Scientist: The target is a predicted phosphoesterase from [Mycoplasma] mobile: MFHYFHKYLKLFSIIKIMETKKILIVARTYSNRKLLEEIIKKESPNFLIHAGNHEEEIGYMEKYFNQFVNGENDNFDTDLSKIFNVFNFSFHLESNLNLIKITRSNIEKYTSDLAIKSGSKFFIFSNSDEPSVKNEGTIFILNPGSIVKSVWNKFIGSYILVFINGESISVFLKNI

The starting binder is a nanobody: EVQLVESGGGLVQAGGSLRLSCVASGIIASNNRLAWYRQPPGNERDWVATIEGSRTVYADSVKGRFTVSRDNAKNTLYLQMNSLEPEDTATYYCWDKNRGIWGQGTLVTVSS

Predicted structure:
Amino acid sequence: MFHYFHKYLKLFSIIKIMETKKILIVARTYSNRKLLEEIIKKESPNFLIHAGNHEEEIGYMEKYFNQFVNGENDNFDTDLSKIFNVFNFSFHLESNLNLIKITRSNIEKYTSDLAIKSGSKFFIFSNSDEPSVKNEGTIFILNPGSIVKSVWNKFIGSYILVFINGESISVFLKNI
Amino acid sequence: EVQLVESGGGLVQAGGSLRLSCVASGIIASNNRLAWYRQPPGNERDWVATIEGSRTVYADSVKGRFTVSRDNAKNTLYLQMNSLEPEDTATYYCWDKNRGIWGQGTLVTVSS
Repeated sequence: MFHYFHKYLKLFSIIKIMETKKILIVARTYSNRKLLEEIIKKESPNFLIHAGNHEEEIGYMEKYFNQFVNGENDNFDTDLSKIFNVFNFSFHLESNLNLIKITRSNIEKYTSDLAIKSGSKFFIFSNSDEPSVKNEGTIFILNPGSIVKSVWNKFIGSYILVFINGESISVFLKNI
Repeated sequence: EVQLVESGGGLVQAGGSLRLSCVASGIIASNNRLAWYRQPPGNERDWVATIEGSRTVYADSVKGRFTVSRDNAKNTLYLQMNSLEPEDTATYYCWDKNRGIWGQGTLVTVSS
């Protein structure tokens, strides 16, 4: 009797873990396929988002990413702003091409205002190699930074993981 | 949960045609990104075509030979494959890129 009860508890734990969904958010990959593919293999995500500056052909982007936007130097046509649902939450993905005219001193306020106006649970953008994770009330504002270490800037490489289990959300900024 | 089921695969001679279908068990929003992928025997899964609303995009290897389309009333995605070549032999999968769900696949074998 005790063996069967313990077995059921273990099965429920395994089932609960298997329902957790993992979203990988990257940007500014600059055609660094080896590094990107190592991150994808390491993290084994359920859903992949690219916030632009990939410098890849469309076939590569379609192979790996569920959702993406183009940024500067990306050479095909796509929507610059996308709103979509993933695992029962709304996401707003914004191309830096819509942000290119905003000064560095104003970008943080501009993106926060845009995220609030969007009303999506997650607002994702990439305007620089510097990452950030912010919470504005019930909205997550996510900038994954660049996966590439910059010689000119002190950023060591980063990406974002979002874990969703039902209505539970966890957001992690990861350094490479 | 929405499930995707592919059908229409089979054995066909080189130069022939096939039409694959992918039926969803529930409503697929018209703005969902839907795609066909294929996995040749012993190889990785490759992208074939994507449809998003009225926009279609194709891999270079299939441009001009394959056509992706959808029938929203039937919750069905189609792949019309013409001028088939032996290198088109693969298991073909449909993928709802917004939901992150795959079908079970349908085998296409093109004989020389």

Where do they meet?

Colleague: Numbering each chain sequentially, without an antibody scheme, the site centres on the target's helical Glu62 and nearby strands and loops. Binder Arg33 and Lys97 form salt bridges with Glu62, Thr50 and Tyr37 hydrogen-bond to it, and Trp47 rests against it. All structures and binding effects here are computed and would need experimental confirmation.

Scientist: Is the binder's Val57Tyr variant a gain, a loss or neutral for binding?

Colleague: A predicted gain, so it becomes the working design. In CDR2, valine lies against target Ile58. Tyrosine keeps that contact and hydrogen-bonds to the backbone of target Asp77, so its longer reach and hydroxyl probably help. Binder Arg33 also gains packing against target Gln67 and Phe68, and binder Arg55 pairs with Asp77.

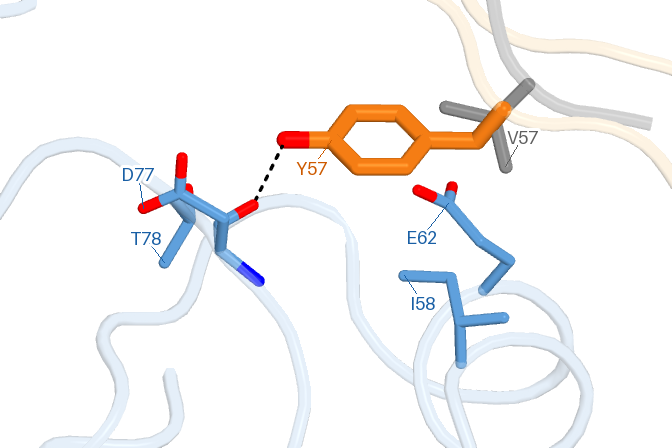
Val57Tyr, with the old side chain gray, the new one orange, and target Ile58, Glu62, Asp77 and Thr78 blue. These views use one predicted model apiece and draw its polar contacts as dashes; the text goes by what most predictions agree on, which may be fewer bonds.

Scientist: Compared with the working design, does Glu52Gln improve binding?

Colleague: No, predicted binding declines sharply. In the working design, this CDR2 glutamate forms a salt bridge with target Lys82. Glutamine has a similar shape but no charge, and the variant cannot be placed reliably on the target, suggesting that the charge matters.

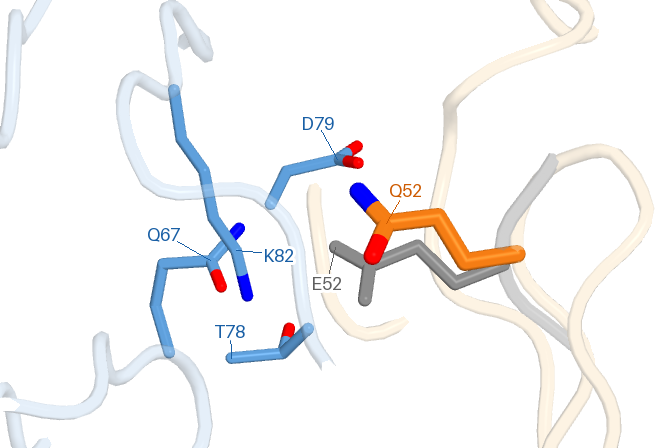
Glu52Gln laid onto the earlier design's pose, with target Gln67, Thr78, Asp79 and Lys82.

Scientist: Describe how the Lys97Tyr variant binds.

Colleague: It is predicted to bind more weakly than the working design. This CDR3 lysine pairs with target Glu62 and hydrogen-bonds to the backbones of target Glu62 and Phe65. Tyrosine still hydrogen-bonds to Glu62 and contacts target Asn66, but loses the salt bridge and the Phe65 bond, which may explain the drop. Binder Tyr57 also loses its bond to target Asp77.

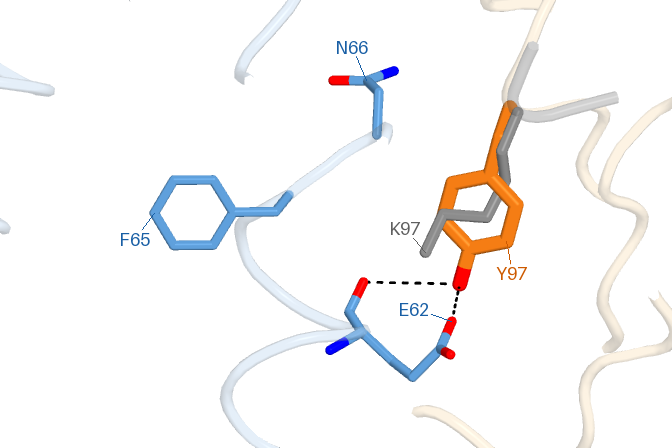
Lys97Tyr with target Glu62, Phe65 and Asn66.

Scientist: What happens when the binder carries Arg55Lys?

Colleague: Binding is expected to stay about level, and arginine is kept. Either side chain at this CDR2 position forms salt bridges with Asp77 and Asp79 in a target loop. Lysine gives up contact with target Thr78, apparently at little cost.

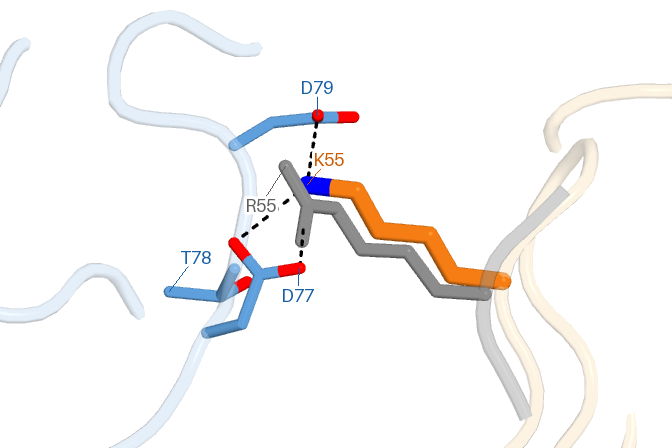
Arg55Lys with target Asp77, Thr78 and Asp79.

Scientist: Label Arg33Lys as a gain, a loss or neutral.

Colleague: Neutral in the predictions, so arginine stays. In CDR1, it pairs with target Glu62, hydrogen-bonds to the backbone of target Asn66 and leans on target Gln67 and Phe68. Of these, lysine keeps only the salt bridge, which suggests that this is the main contribution. Both sit near the like charge of target Lys82.

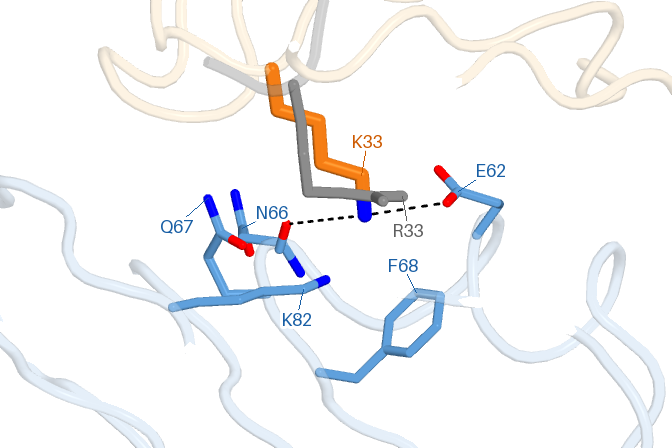
Arg33Lys with target Glu62, Asn66, Gln67, Phe68 and Lys82.

Scientist: Does Thr50Gln improve on the working design?

Colleague: No, computed binding falls steeply. This CDR2 threonine sits against target Glu62 and hydrogen-bonds to it. With glutamine, no dependable bound arrangement emerges. It can form hydrogen bonds too, but may be too long for the space.

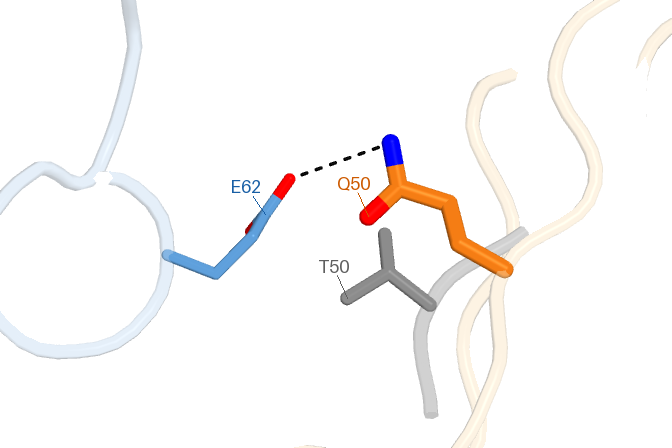
Thr50Gln with target Glu62.

Scientist: How does the Thr50Lys variant compare?

Colleague: It is predicted to bind far more weakly, and its placement is uncertain. A positive charge might seem suited to target Glu62, but binder Arg33 and Lys97 already pair with that residue. As with glutamine, a longer side chain probably crowds a spot where threonine's hydroxyl fits.

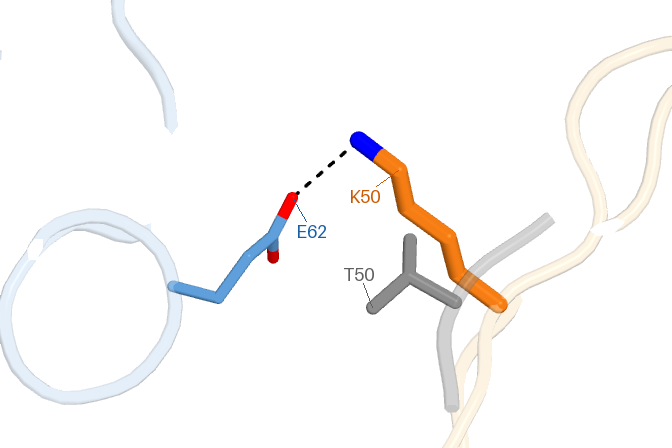
Thr50Lys with target Glu62.

Scientist: What happens to binding with Arg33Glu?

Colleague: It is expected to deteriorate. Reversing the charge trades the salt bridge to target Glu62 for one to target Lys82 and adds a hydrogen bond to target Gln67. The binder shifts: its Glu52 leaves Lys82 for target Thr78 and Asp79, and its Lys97 loses its bonds to the backbones of target Glu62 and Phe65. The new contacts seem not to repay the disruption around Glu62.

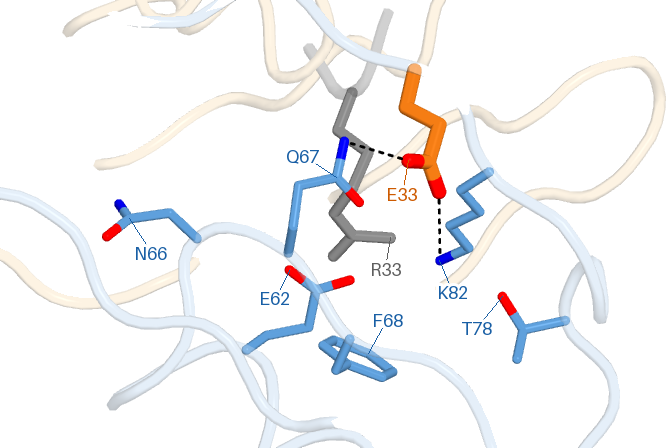
Arg33Glu with target Glu62, Asn66, Gln67, Phe68, Thr78 and Lys82.

Scientist: Is Asn98Lys a gain, a loss or neutral?

Colleague: A large predicted loss. This CDR3 asparagine hydrogen-bonds to target Gln67, while the lysine variant has no trustworthy fit to inspect. Its charge may be poorly accommodated near the target's aromatic Phe47 and Phe84.

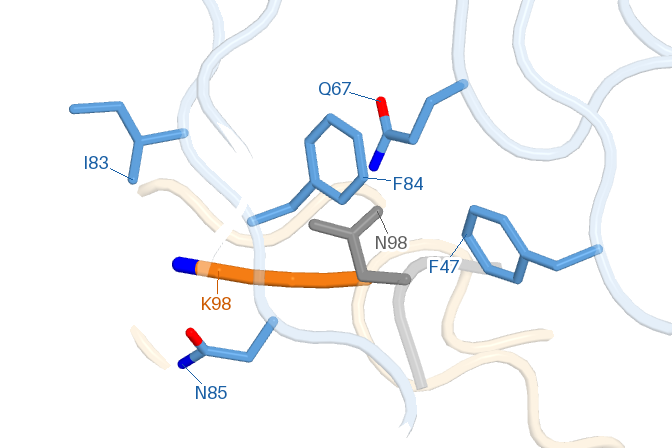
Asn98Lys with target Phe47, Gln67, Ile83, Phe84 and Asn85.

Scientist: Does Asn98Met improve binding over the working design?

Colleague: Yes, predicted binding improves greatly, and the replacement joins Tyr57 in the working design. Methionine gives up the hydrogen bond and settles against target Phe47, Asn66, Gln67 and Phe84. Flexible like lysine but nonpolar, it probably suits this aromatic patch well enough to outweigh both that loss and the loss of binder Arg55's salt bridge to target Asp77.

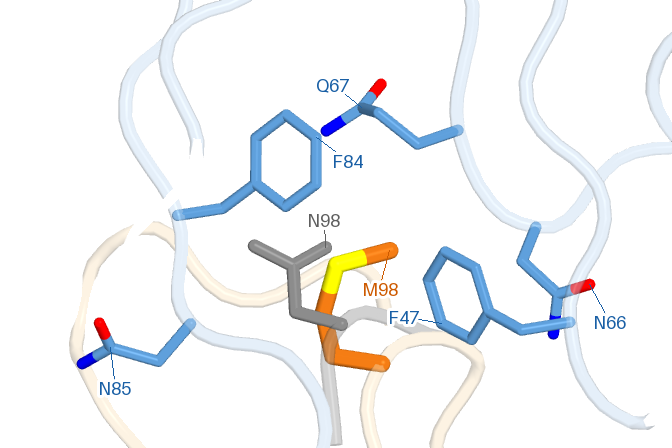
Asn98Met with target Phe47, Asn66, Gln67, Phe84 and Asn85.

Scientist: Describe how Glu52Gly binds compared with this working design.

Colleague: Far more weakly, by prediction, with no convincing bound structure. Glycine removes the side chain that hydrogen-bonds to target Gln67 and pairs with target Lys82. It may also loosen CDR2, but lost charge is the explanation it shares with Glu52Gln.

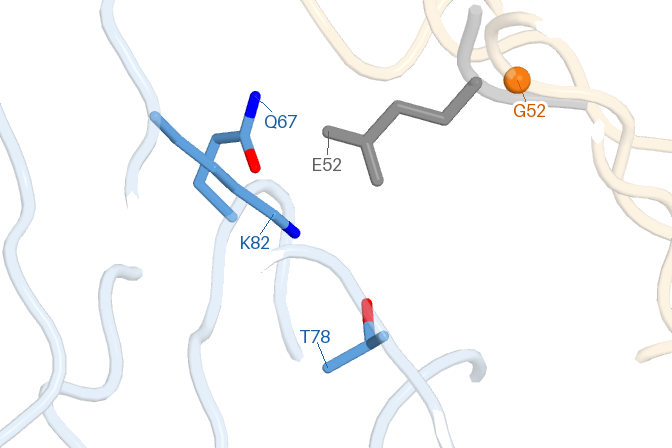
Glu52Gly with target Gln67, Thr78 and Lys82.

Scientist: What happens when the binder carries Trp95Lys?

Colleague: Binding is expected to improve, and the replacement is carried forward. At this CDR3 position, both side chains only graze target Asn66. Elsewhere, the binder's framework Glu44 regains a salt bridge to target Lys63 that the starting design has, while binder Met98 loses contact with Asn66. The contacts at position 95 itself do not explain the gain.

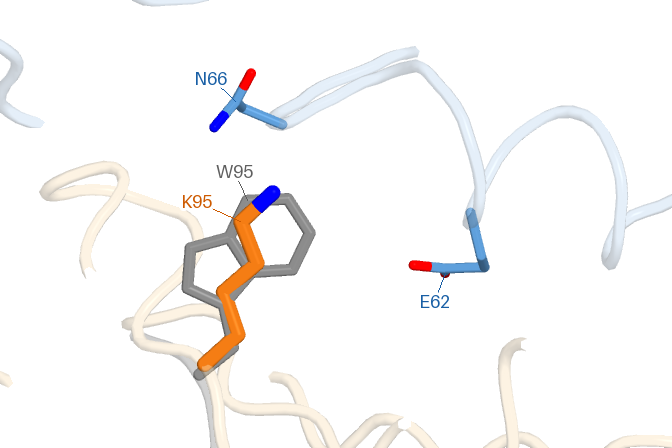
Trp95Lys with target Glu62 and Asn66.

Scientist: Label Lys97Thr as a gain, a loss or neutral.

Colleague: A large computed loss. Threonine keeps only the hydrogen bond from its own backbone to target Asn66. Short and uncharged, it seems unable to replace lysine's interactions with target Glu62 and Phe65. Binder Asn31 also loses its bond to the backbone of target Ile83.

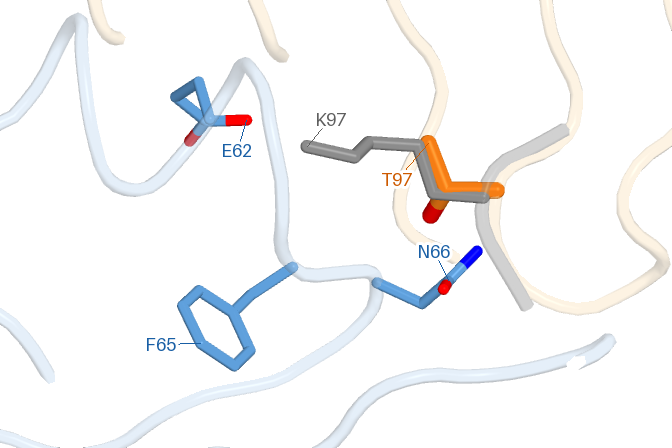
Lys97Thr with target Glu62, Phe65 and Asn66.

Scientist: Does the Lys97Met variant improve binding?

Colleague: No, predicted binding declines. Methionine approaches lysine's length, yet it too retains only its backbone bond to target Asn66. Reach alone appears insufficient without the charged amino group that engages target Glu62 and nearby backbone oxygens.

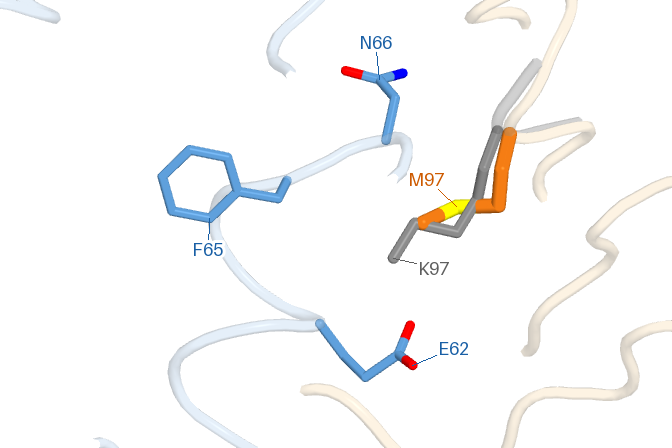
Lys97Met with target Glu62, Phe65 and Asn66.

Scientist: How does Lys97Glu bind relative to the working design?

Colleague: It is modelled as binding far more weakly, with no reliable position on the target. The replacement puts a negative charge where lysine pairs with target Glu62, probably turning attraction into repulsion. Lysine stays.

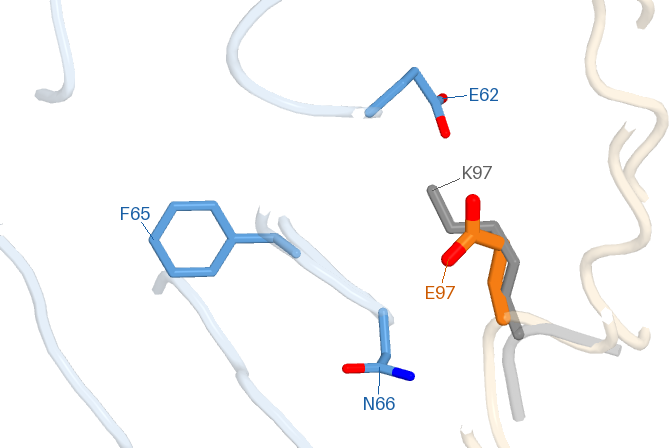
Lys97Glu laid onto the earlier design's pose, with target Glu62, Phe65 and Asn66.

Scientist: What happens when the current working design carries Arg55Lys?

Colleague: Predicted binding again stays about level, so the replacement is not adopted. Arginine here rests against target Thr78 and Asp79 and forms a salt bridge with the latter. Lysine loses that packing but pairs with both target Asp77 and Asp79, and binder Met98 regains contact with target Asn66. Either positive side chain seems to serve.

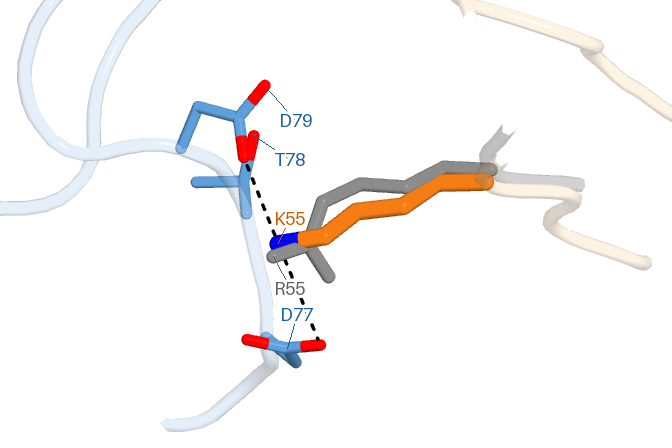
Arg55Lys with target Asp77, Thr78 and Asp79.

Scientist: Which design is best overall?

Colleague: The one combining Val57Tyr, Asn98Met and Trp95Lys, which has a confidently modelled interface and is predicted to bind far better than the start. Its sequence is: EVQLVESGGGLVQAGGSLRLSCVASGIIASNNRLAWYRQPPGNERDWVATIEGSRTYYADSVKGRFTVSRDNAKNTLYLQMNSLEPEDTATYYCKDKMRGIWGQGTLVTVSS

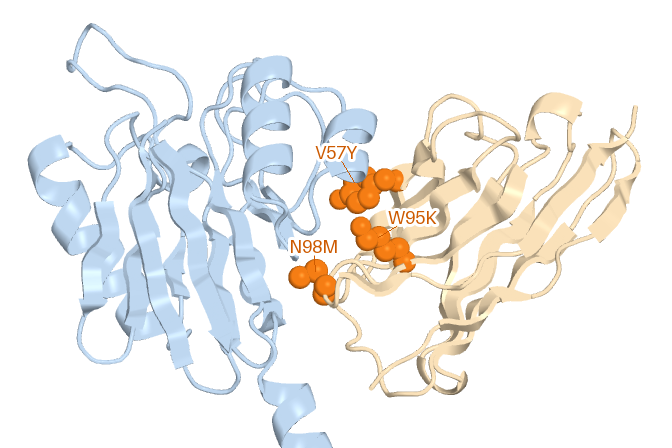
The whole final complex, with the target pale blue, the binder pale orange and the side chains that differ from the start as orange spheres.

Scientist: What does this target want from a binder?

Colleague: Around target Glu62, the predictions favor a binder with lysine at 97, arginine or lysine at 33, and a compact threonine at 50. They also favor a negative charge at binder position 52, facing target Lys82, and accept either arginine or lysine at 55, beside the target's acidic loop.

Beyond these, they favor nonpolar methionine at binder position 98, against target Phe47 and Phe84, and tyrosine at 57, spanning target Ile58 and that loop. Lysine is preferred to tryptophan at 95, for unclear reasons. In the binder, they argue against removing or reversing the charge at 97, neutralizing 52, making 33 acidic, lengthening 50 or placing lysine at 98.